# Minibinder mutants against yeast ketol-acid reductoisomerase

The target is the N-terminal Rossmann domain of mitochondrial ketol-acid reductoisomerase (KARI) from Saccharomyces cerevisiae.

Target sequence: VETVYERADWPREKLLDYFKNDTFALIGYGSQGYGQGLNLRDNGLNVIIGVRKDGASWKAAIEDGWVPGKNLFTVEDAIKRGSYVMNLLSDAAQSETWPAIKPLLTKGKTLYFSHGFSPVFKDLTHVEPPKDLDVILVAPKGSGRTVRSLFKEGRGINSSYAVWNDVTGKAHEKAQALAVAIGSGYVYQT

Starting binder sequence: GEEERRRFVERQRRDLREYYKMNGELDDYVKFAELLMREALQKGDYIVYDVAKAFYEETVAELNQ

The predicted pose of the binder on its target:
């Protein structure tokens, strides 16, 4: 029997208190980056976007109200500022950027994915998460557009979560709270 | 066995394609399929290569419609 968690377990005030000292570095601004990022921002959490400067994702983020130097940065600068590093890049981009990202995943950060293909096939993708950090997965069961639209309607998409590595003893709770923070309605462990 | 691994690889590739398709990002899936084909050939992993090639060709055909 799966344990099911609900959005109601994490009202906005509880999320704000729980994450009060955290910065979410959301790396990549595609479909999931759009949906999860705007939901985090609307919840009042401290979220910043990390993408290549002056590219399509950078321009899209500006159109959505992210401000260069305030909450829109390059990938490297965002990671340095974040306590959570949310890697939402495409799998090809994850492989290309991993050598630059991995050294920036310093002690105390939490690494986050929304699907696990690249780490599962690390021998081909070369994406191998560090063993000395919490590593969590939250997988919404819909597009980033649906993640966003249901949240705006006062509802939430269903999401699963998994813990790949738990060095702090807190990774399960972090995954459950963050799943709600990005807009999930029901959250279950896989 | 080899057949069990093929089924696993096919499931993982199908699930991944569905993820990219639902997010409207099949162009990014094509880039990743090309990477996997190249890496699989280099390592001699012909199961992954064959599966990645089949999904690559299907996706390119869909995008050209």
């Amino acid at each position: 029997v799966e344990t099911v968690y609900e959005r109601a377990d994490w009202p906005r005030e509880k999320l704000l208190d729980y994450f009060k000292n955290d910065t979410f570095a959301l790396i990549g601004y595609g479909s999931q980056g759009y949906g999860q990022g705007l939901n985090l921002r609307d919840n009042g959490l401290n979220v910043i976007i990390g993408v290549r400067k002056d590219g399509a994702s950078w321009k899209a983020a500006i159109e959505d109200g992210w401000v260069p130097g305030k909450n829109l940065f390059t990938v490297e600068d965002a990671i340095k500022r974040g306590s959570y590093v949310m890697n939402l890049l495409s799998d090809a981009a994850q492989s290309e950027t991993w050598p630059a990202i991995k050294p920036l995943l310093t002690k105390g950060k939490t690494l986050y994915f929304s699907h696990g293909f690249s780490p599962v096939f690390k021998d081909l993708t070369h994406v191998e998460p560090p063993k000395d950090l919490d590593v969590i997965l939250v997988a919404p069961k819909g597009s980033g557009r649906t993640v966003r639209s249901l949240f705006k309607e006062g509802r939430g998409i269903n999401s699963s979560y998994a813990v790949w590595n738990d060095v702090t003893g807190k990774a399960h709770e972090k995954a459950q709270a963050l799943a709600v923070a990005i807009g999930s309605g029901y959250v279950y462990q896989t | 066995g080899e057949e069990e691994r093929r089924r696993f690889v096919e499931r993982q590739r199908r699930d991944l394609r569905e993820y990219y398709k639902m997010n409207g990002e099949l162009d990014d899936y094509v880039k990743f399929a090309e990477l996997l084909m190249r890496e699989a050939l280099q390592k001699g992993d012909y199961i992954v290569y064959d599966v990645a090639k089949a999904f690559y060709e299907e996706t390119v055909a869909e995008l050209n419609q």

All structures and binding effects are computed rather than measured, and may be mistaken.

## L16W, M22S and K31M

The starting design is the first baseline. In its first helix, Leu16 rests on target Phe117, and Met22 on target Gly142 and Ser143; Lys31, in the second helix, grazes target Ala92. Together, the mutations are predicted to be severely damaging. No reliable binding arrangement emerges, so the cause is uncertain, though tryptophan may be too bulky beside Phe117.

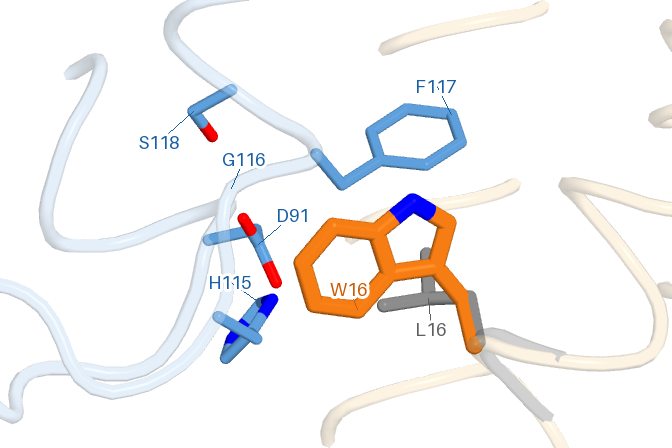
L16W overlaid on the baseline pose near target Asp91, His115 and Phe117, with the old side chain gray, the new one orange and target residues blue. These views use one predicted model apiece and draw its polar contacts as dashes; only those that persist from model to model count as bonds in the text.

## D28E and L35G

On the binder's second helix, Asp28 lies against target Ser90, while Leu35 brushes target Ala92, Ser95 and Leu124. The mutant comes out far behind in the prediction. Its placement is unresolved, but glycine removes a hydrophobic side chain and could loosen this helix.

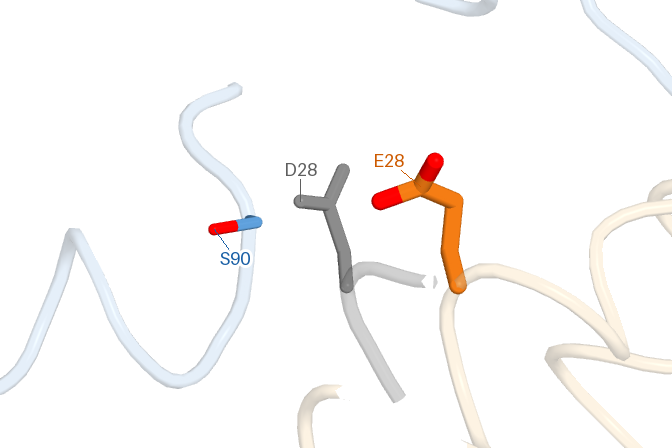
D28E beside target Ser90.

## L16H, F32V and L35I

Along with binder Leu16 and Leu35, this mutant replaces Phe32, which sits among target Asp91, Ala92, Phe117 and Thr125. It is expected to be a weaker binder. New contacts cannot be assigned, although valine probably fills less of the space occupied by the ring.

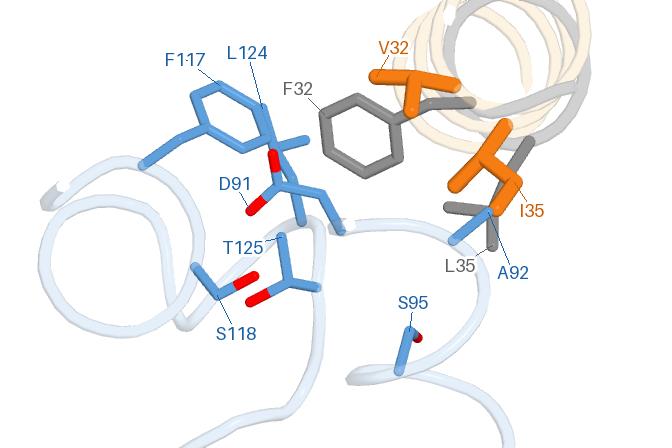
F32V and L35I near target Asp91, Ala92, Phe117 and Leu124.

## F8L, Y20T and E25N

Binder Phe8 touches target Phe121, Tyr20 hydrogen-bonds to target Asp91, including its backbone, and Glu25 bonds to the backbone of target Ser31. The combination is predicted to be highly damaging. No dependable complex forms in the model; one possibility is that threonine is too short to reach Asp91.

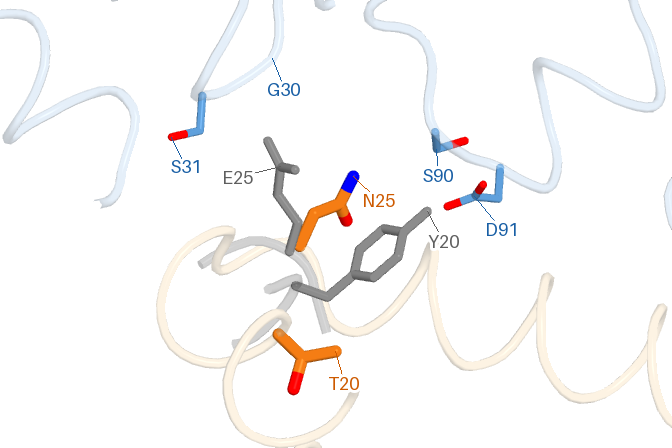
Y20T and E25N overlaid on the baseline pose near target Ser31 and Asp91.

## L36I and K43R

Binder Leu36 nestles against target Phe117 and Leu124, and Lys43 skims target Asp123 and Leu124. Prediction puts this pair far behind the baseline. Both mutations are chemically conservative, and with the binding geometry uncertain, contacts offer no explanation.

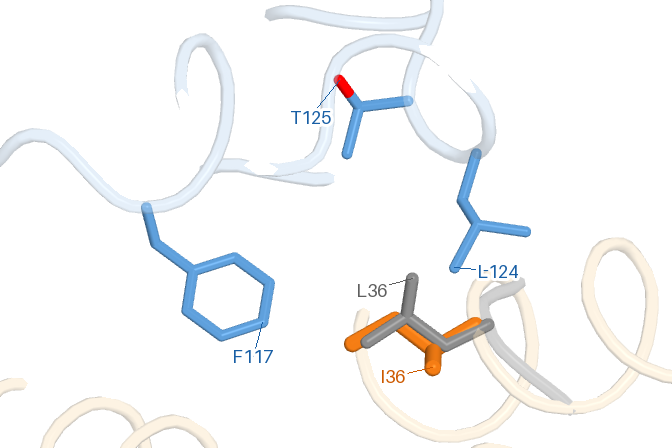
L36I overlaid on the baseline pose near target Phe117, Leu124 and Thr125.

## L35N and E39L

Binder Leu35 has only light target contacts, whereas Glu39, a turn further along, hydrogen-bonds to target His126. A much weaker binder is expected. The model cannot place it reliably, but leucine's side chain cannot form that bond, and asparagine tends to destabilize helices.

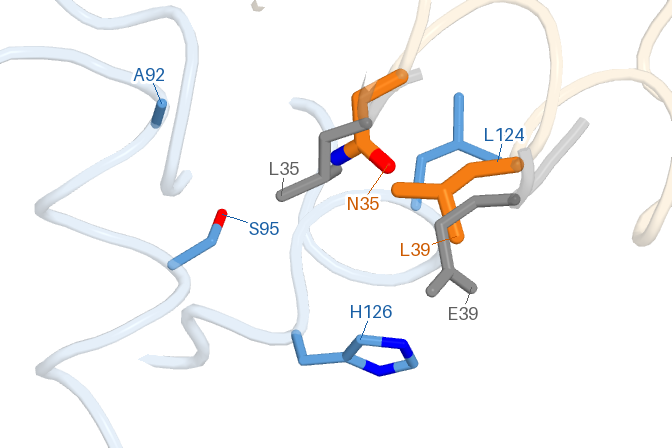
E39L and L35N near target Ala92, Ser95, Leu124 and His126.

## Y19F and K43Y

Binder Tyr19 leans on target His115, and Lys43 lies at the fringe of the interface. The mutations are predicted to be strongly damaging. The mutant lacks a trustworthy docking position, leaving it unclear whether the lost hydroxyl or the added ring matters.

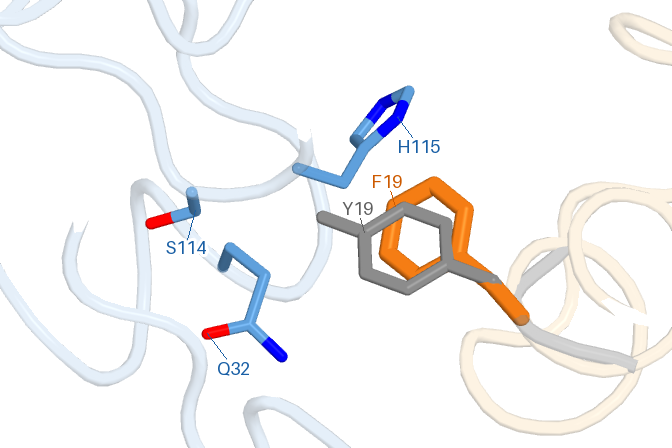
Y19F overlaid on the baseline pose near target Gln32, Ser114 and His115.

## F8A, L16F and E39D

Binder Phe8, Leu16 and Glu39 contact target Phe121, Phe117 and His126, respectively. This mutant falls far behind in the prediction. Its contacts are undetermined: alanine may give up useful surface, phenylalanine may crowd position 16, or aspartate may fall short of His126.

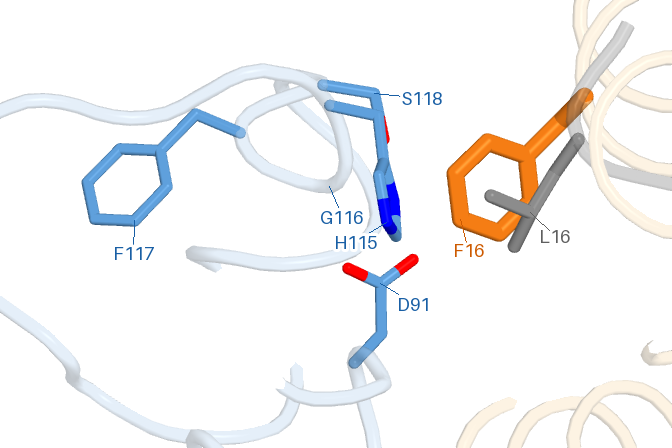
L16F near target Asp91, His115 and Phe117.

## L16V and K43L

Binder Leu16, on target Phe117, becomes smaller and branched near the backbone, while Lys43, near target Asp123, loses its charge. The mutant is expected to bind more weakly. No convincing placement is found, and the two effects cannot be separated.

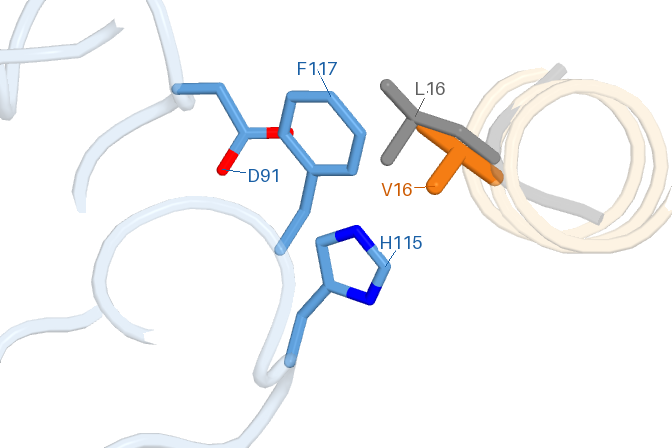
L16V near target Asp91, His115 and Phe117.

## Q12H, D28E and E39R

Binder Gln12 lies on target Phe121, Asp28 touches target Ser90, and Glu39 bonds to target His126. The set is predicted to be strongly advantageous and becomes the baseline.

His12 reaches target Phe117, Val120 and Phe121, and Glu28 adds a hydrogen bond to Ser90. Arg39 bonds to target Ser95, His126 and the backbone of Leu124 and Thr125. Binder Phe8 also gains contact with target Val120, and Tyr19 with target Gln32. Arginine's reach and multiple hydrogen-bond donors plausibly suit this site, although no mutation is isolated. The result also suggests that L35G was the liability when D28E was tried earlier.

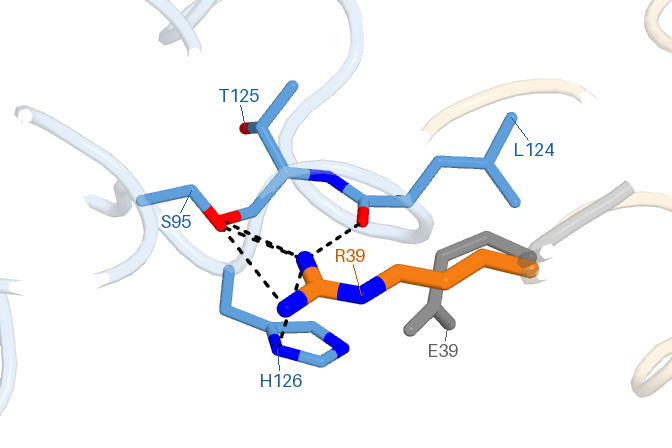
E39R among target Ser95, Leu124, Thr125 and His126.

## R13Y, F32K and L36M

Binder Arg13, Phe32 and Leu36 all touch target Phe117, with Phe32 also meeting target Asp91, Ala92 and Thr125. Replacing them is predicted to be very damaging. The complex is no longer well defined, perhaps because lysine brings a charge where an aromatic ring was enclosed.

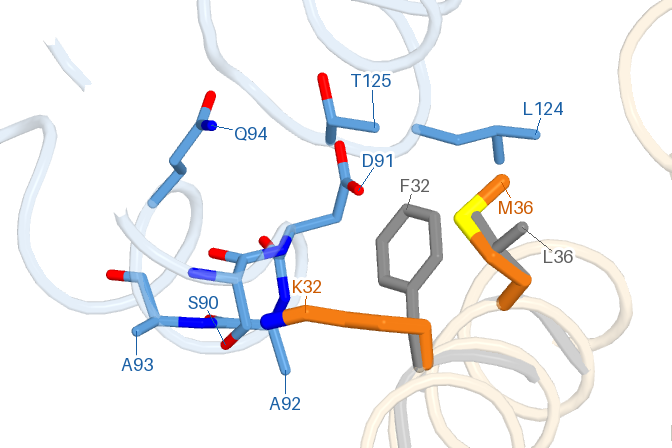
F32K and L36M overlaid on the baseline pose near target Asp91, Ala92, Leu124 and Thr125.

## M22L and L35T

Binder Met22 contacts target Gly142, and Leu35 grazes target Ala92 and Ser95. The mutant is expected to be a far weaker binder. Leu22 touches Gly142 and Ser143, but Thr35 has no persistent target contact, and binder Arg39 loses its bond to target His126. Every mutant lacking Leu35 has fallen behind, so this leucine may support its helix and neighbours.

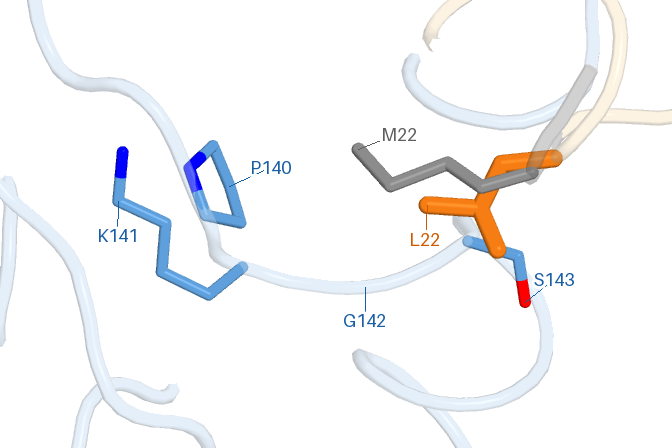
M22L beside target Pro140, Lys141, Gly142 and Ser143.

## R13M and L16G

In this baseline, binder Arg13 rests on target Phe117, and Leu16 on target His115 and Phe117. The pair comes out ahead in the prediction and is carried forward.

Met13 spans target Phe117 and Phe121, while Gly16 scarcely meets Phe117. Binder Tyr20 now reaches His115 and Phe117, and Tyr29 also reaches Phe117. In exchange, the binder's Phe8, His12 and Tyr19 lose contact with target Phe121, Phe117 and Gln32, respectively. Flexible, nonpolar methionine probably suits the two rings, and glycine may make room for the tyrosines, but their contributions remain entangled.

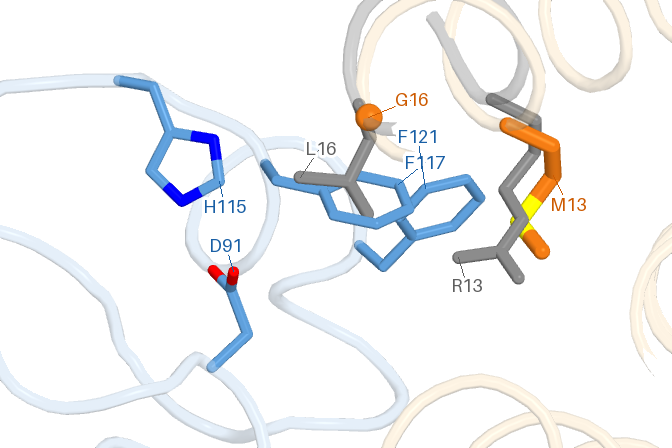
R13M and L16G near target Asp91, His115, Phe117 and Phe121.

## Y19E, L36F and R39G

Binder Tyr19 touches target His115, and Leu36 touches target Phe121 and Leu124. Arg39 now bonds to target Ser95 and the Leu124 backbone. These mutations are predicted to be heavily damaging.

Glu19 still meets His115, and Phe36 adds target Phe117 and Thr125, but Gly39 only brushes Leu124. Despite some gains elsewhere, binder Met13 leaves Phe121, and Tyr20 leaves His115 and Phe117. The lost arginine bonds and rearranged packing probably outweigh the added contacts.

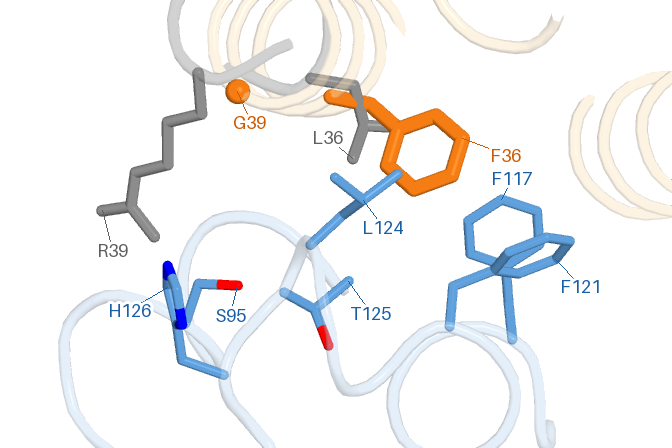
L36F and R39G near target Ser95, Phe117, Phe121 and Leu124.

## G16V and A40Y

Binder Gly16 and Ala40 make only glancing contact with target Phe117 and Leu124, respectively. The mutant lands far behind in the prediction.

Val16 meets target His115 and Phe117, while Tyr40 lies on Leu124 and bonds to the backbone of target Asp123. However, the binder's Val9, His12 and Met13 lose target Phe121, Val120 and Phe117, respectively. The added bulk may displace the first helix.

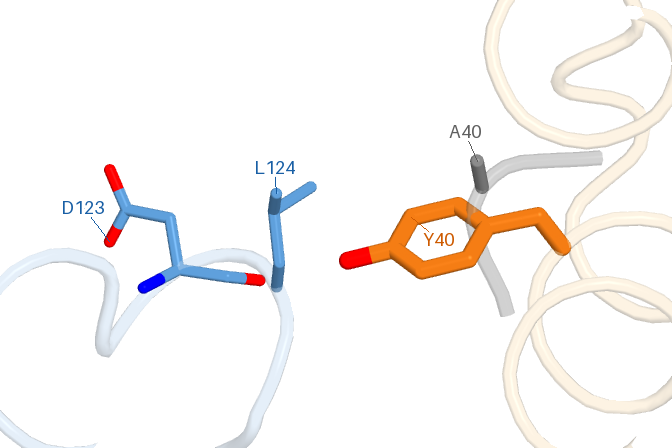
A40Y beside target Asp123 and Leu124.

## The design with Q12H, R13M, L16G, D28E and E39R

The best design carries these five mutations. It is expected to be a much stronger binder than the starting design, and its interface is modelled with confidence.

Final binder sequence: GEEERRRFVERHMRDGREYYKMNGELDEYVKFAELLMRRALQKGDYIVYDVAKAFYEETVAELNQ

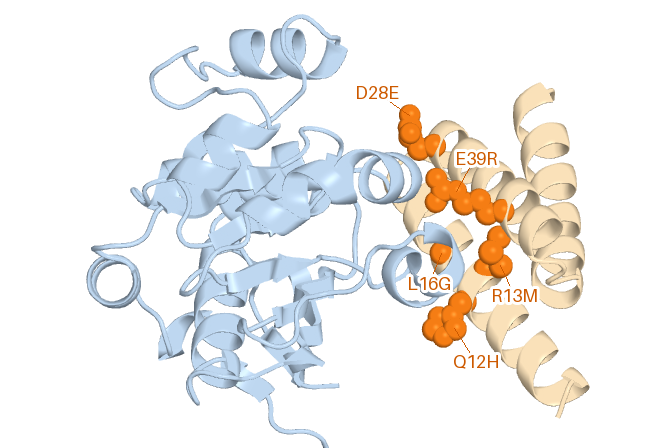
The whole final complex, with the target pale blue, the binder pale orange and side chains that differ from the start as orange spheres.

## What the predictions favor

The predictions favor covering target Phe117, Val120, Phe121 and Leu124 with well-fitted nonpolar or aromatic side chains. Binder Phe8, Val9, His12, Met13, Tyr29, Phe32, Leu36 and Val48 supply these, with glycine at 16 apparently leaving room. Binder Tyr19 covers target His115, Met22 meets target Gly142, and Leu35 lies on target Ala92.

Around this patch, they favor polar side chains that reach their partners. Binder Tyr20 bonds to target Asp91, Glu28 to target Ser90, and Arg39 to target Ser95 and the Leu124 backbone. Binder Asn23 engages target Ser31, Gln32 and Gly144, while Glu25 and Lys43 bond to the backbone of target Ser31 and Asp123, respectively.

The predictions disfavor mutants that replace binder Phe32, Leu35, Leu36 or Lys43, shorten the side chain at 20 or 39, or add bulk at 16 or 40. Because mutations always come in groups, these preferences are inferences, and extra local contacts seem unhelpful when they disrupt packing elsewhere.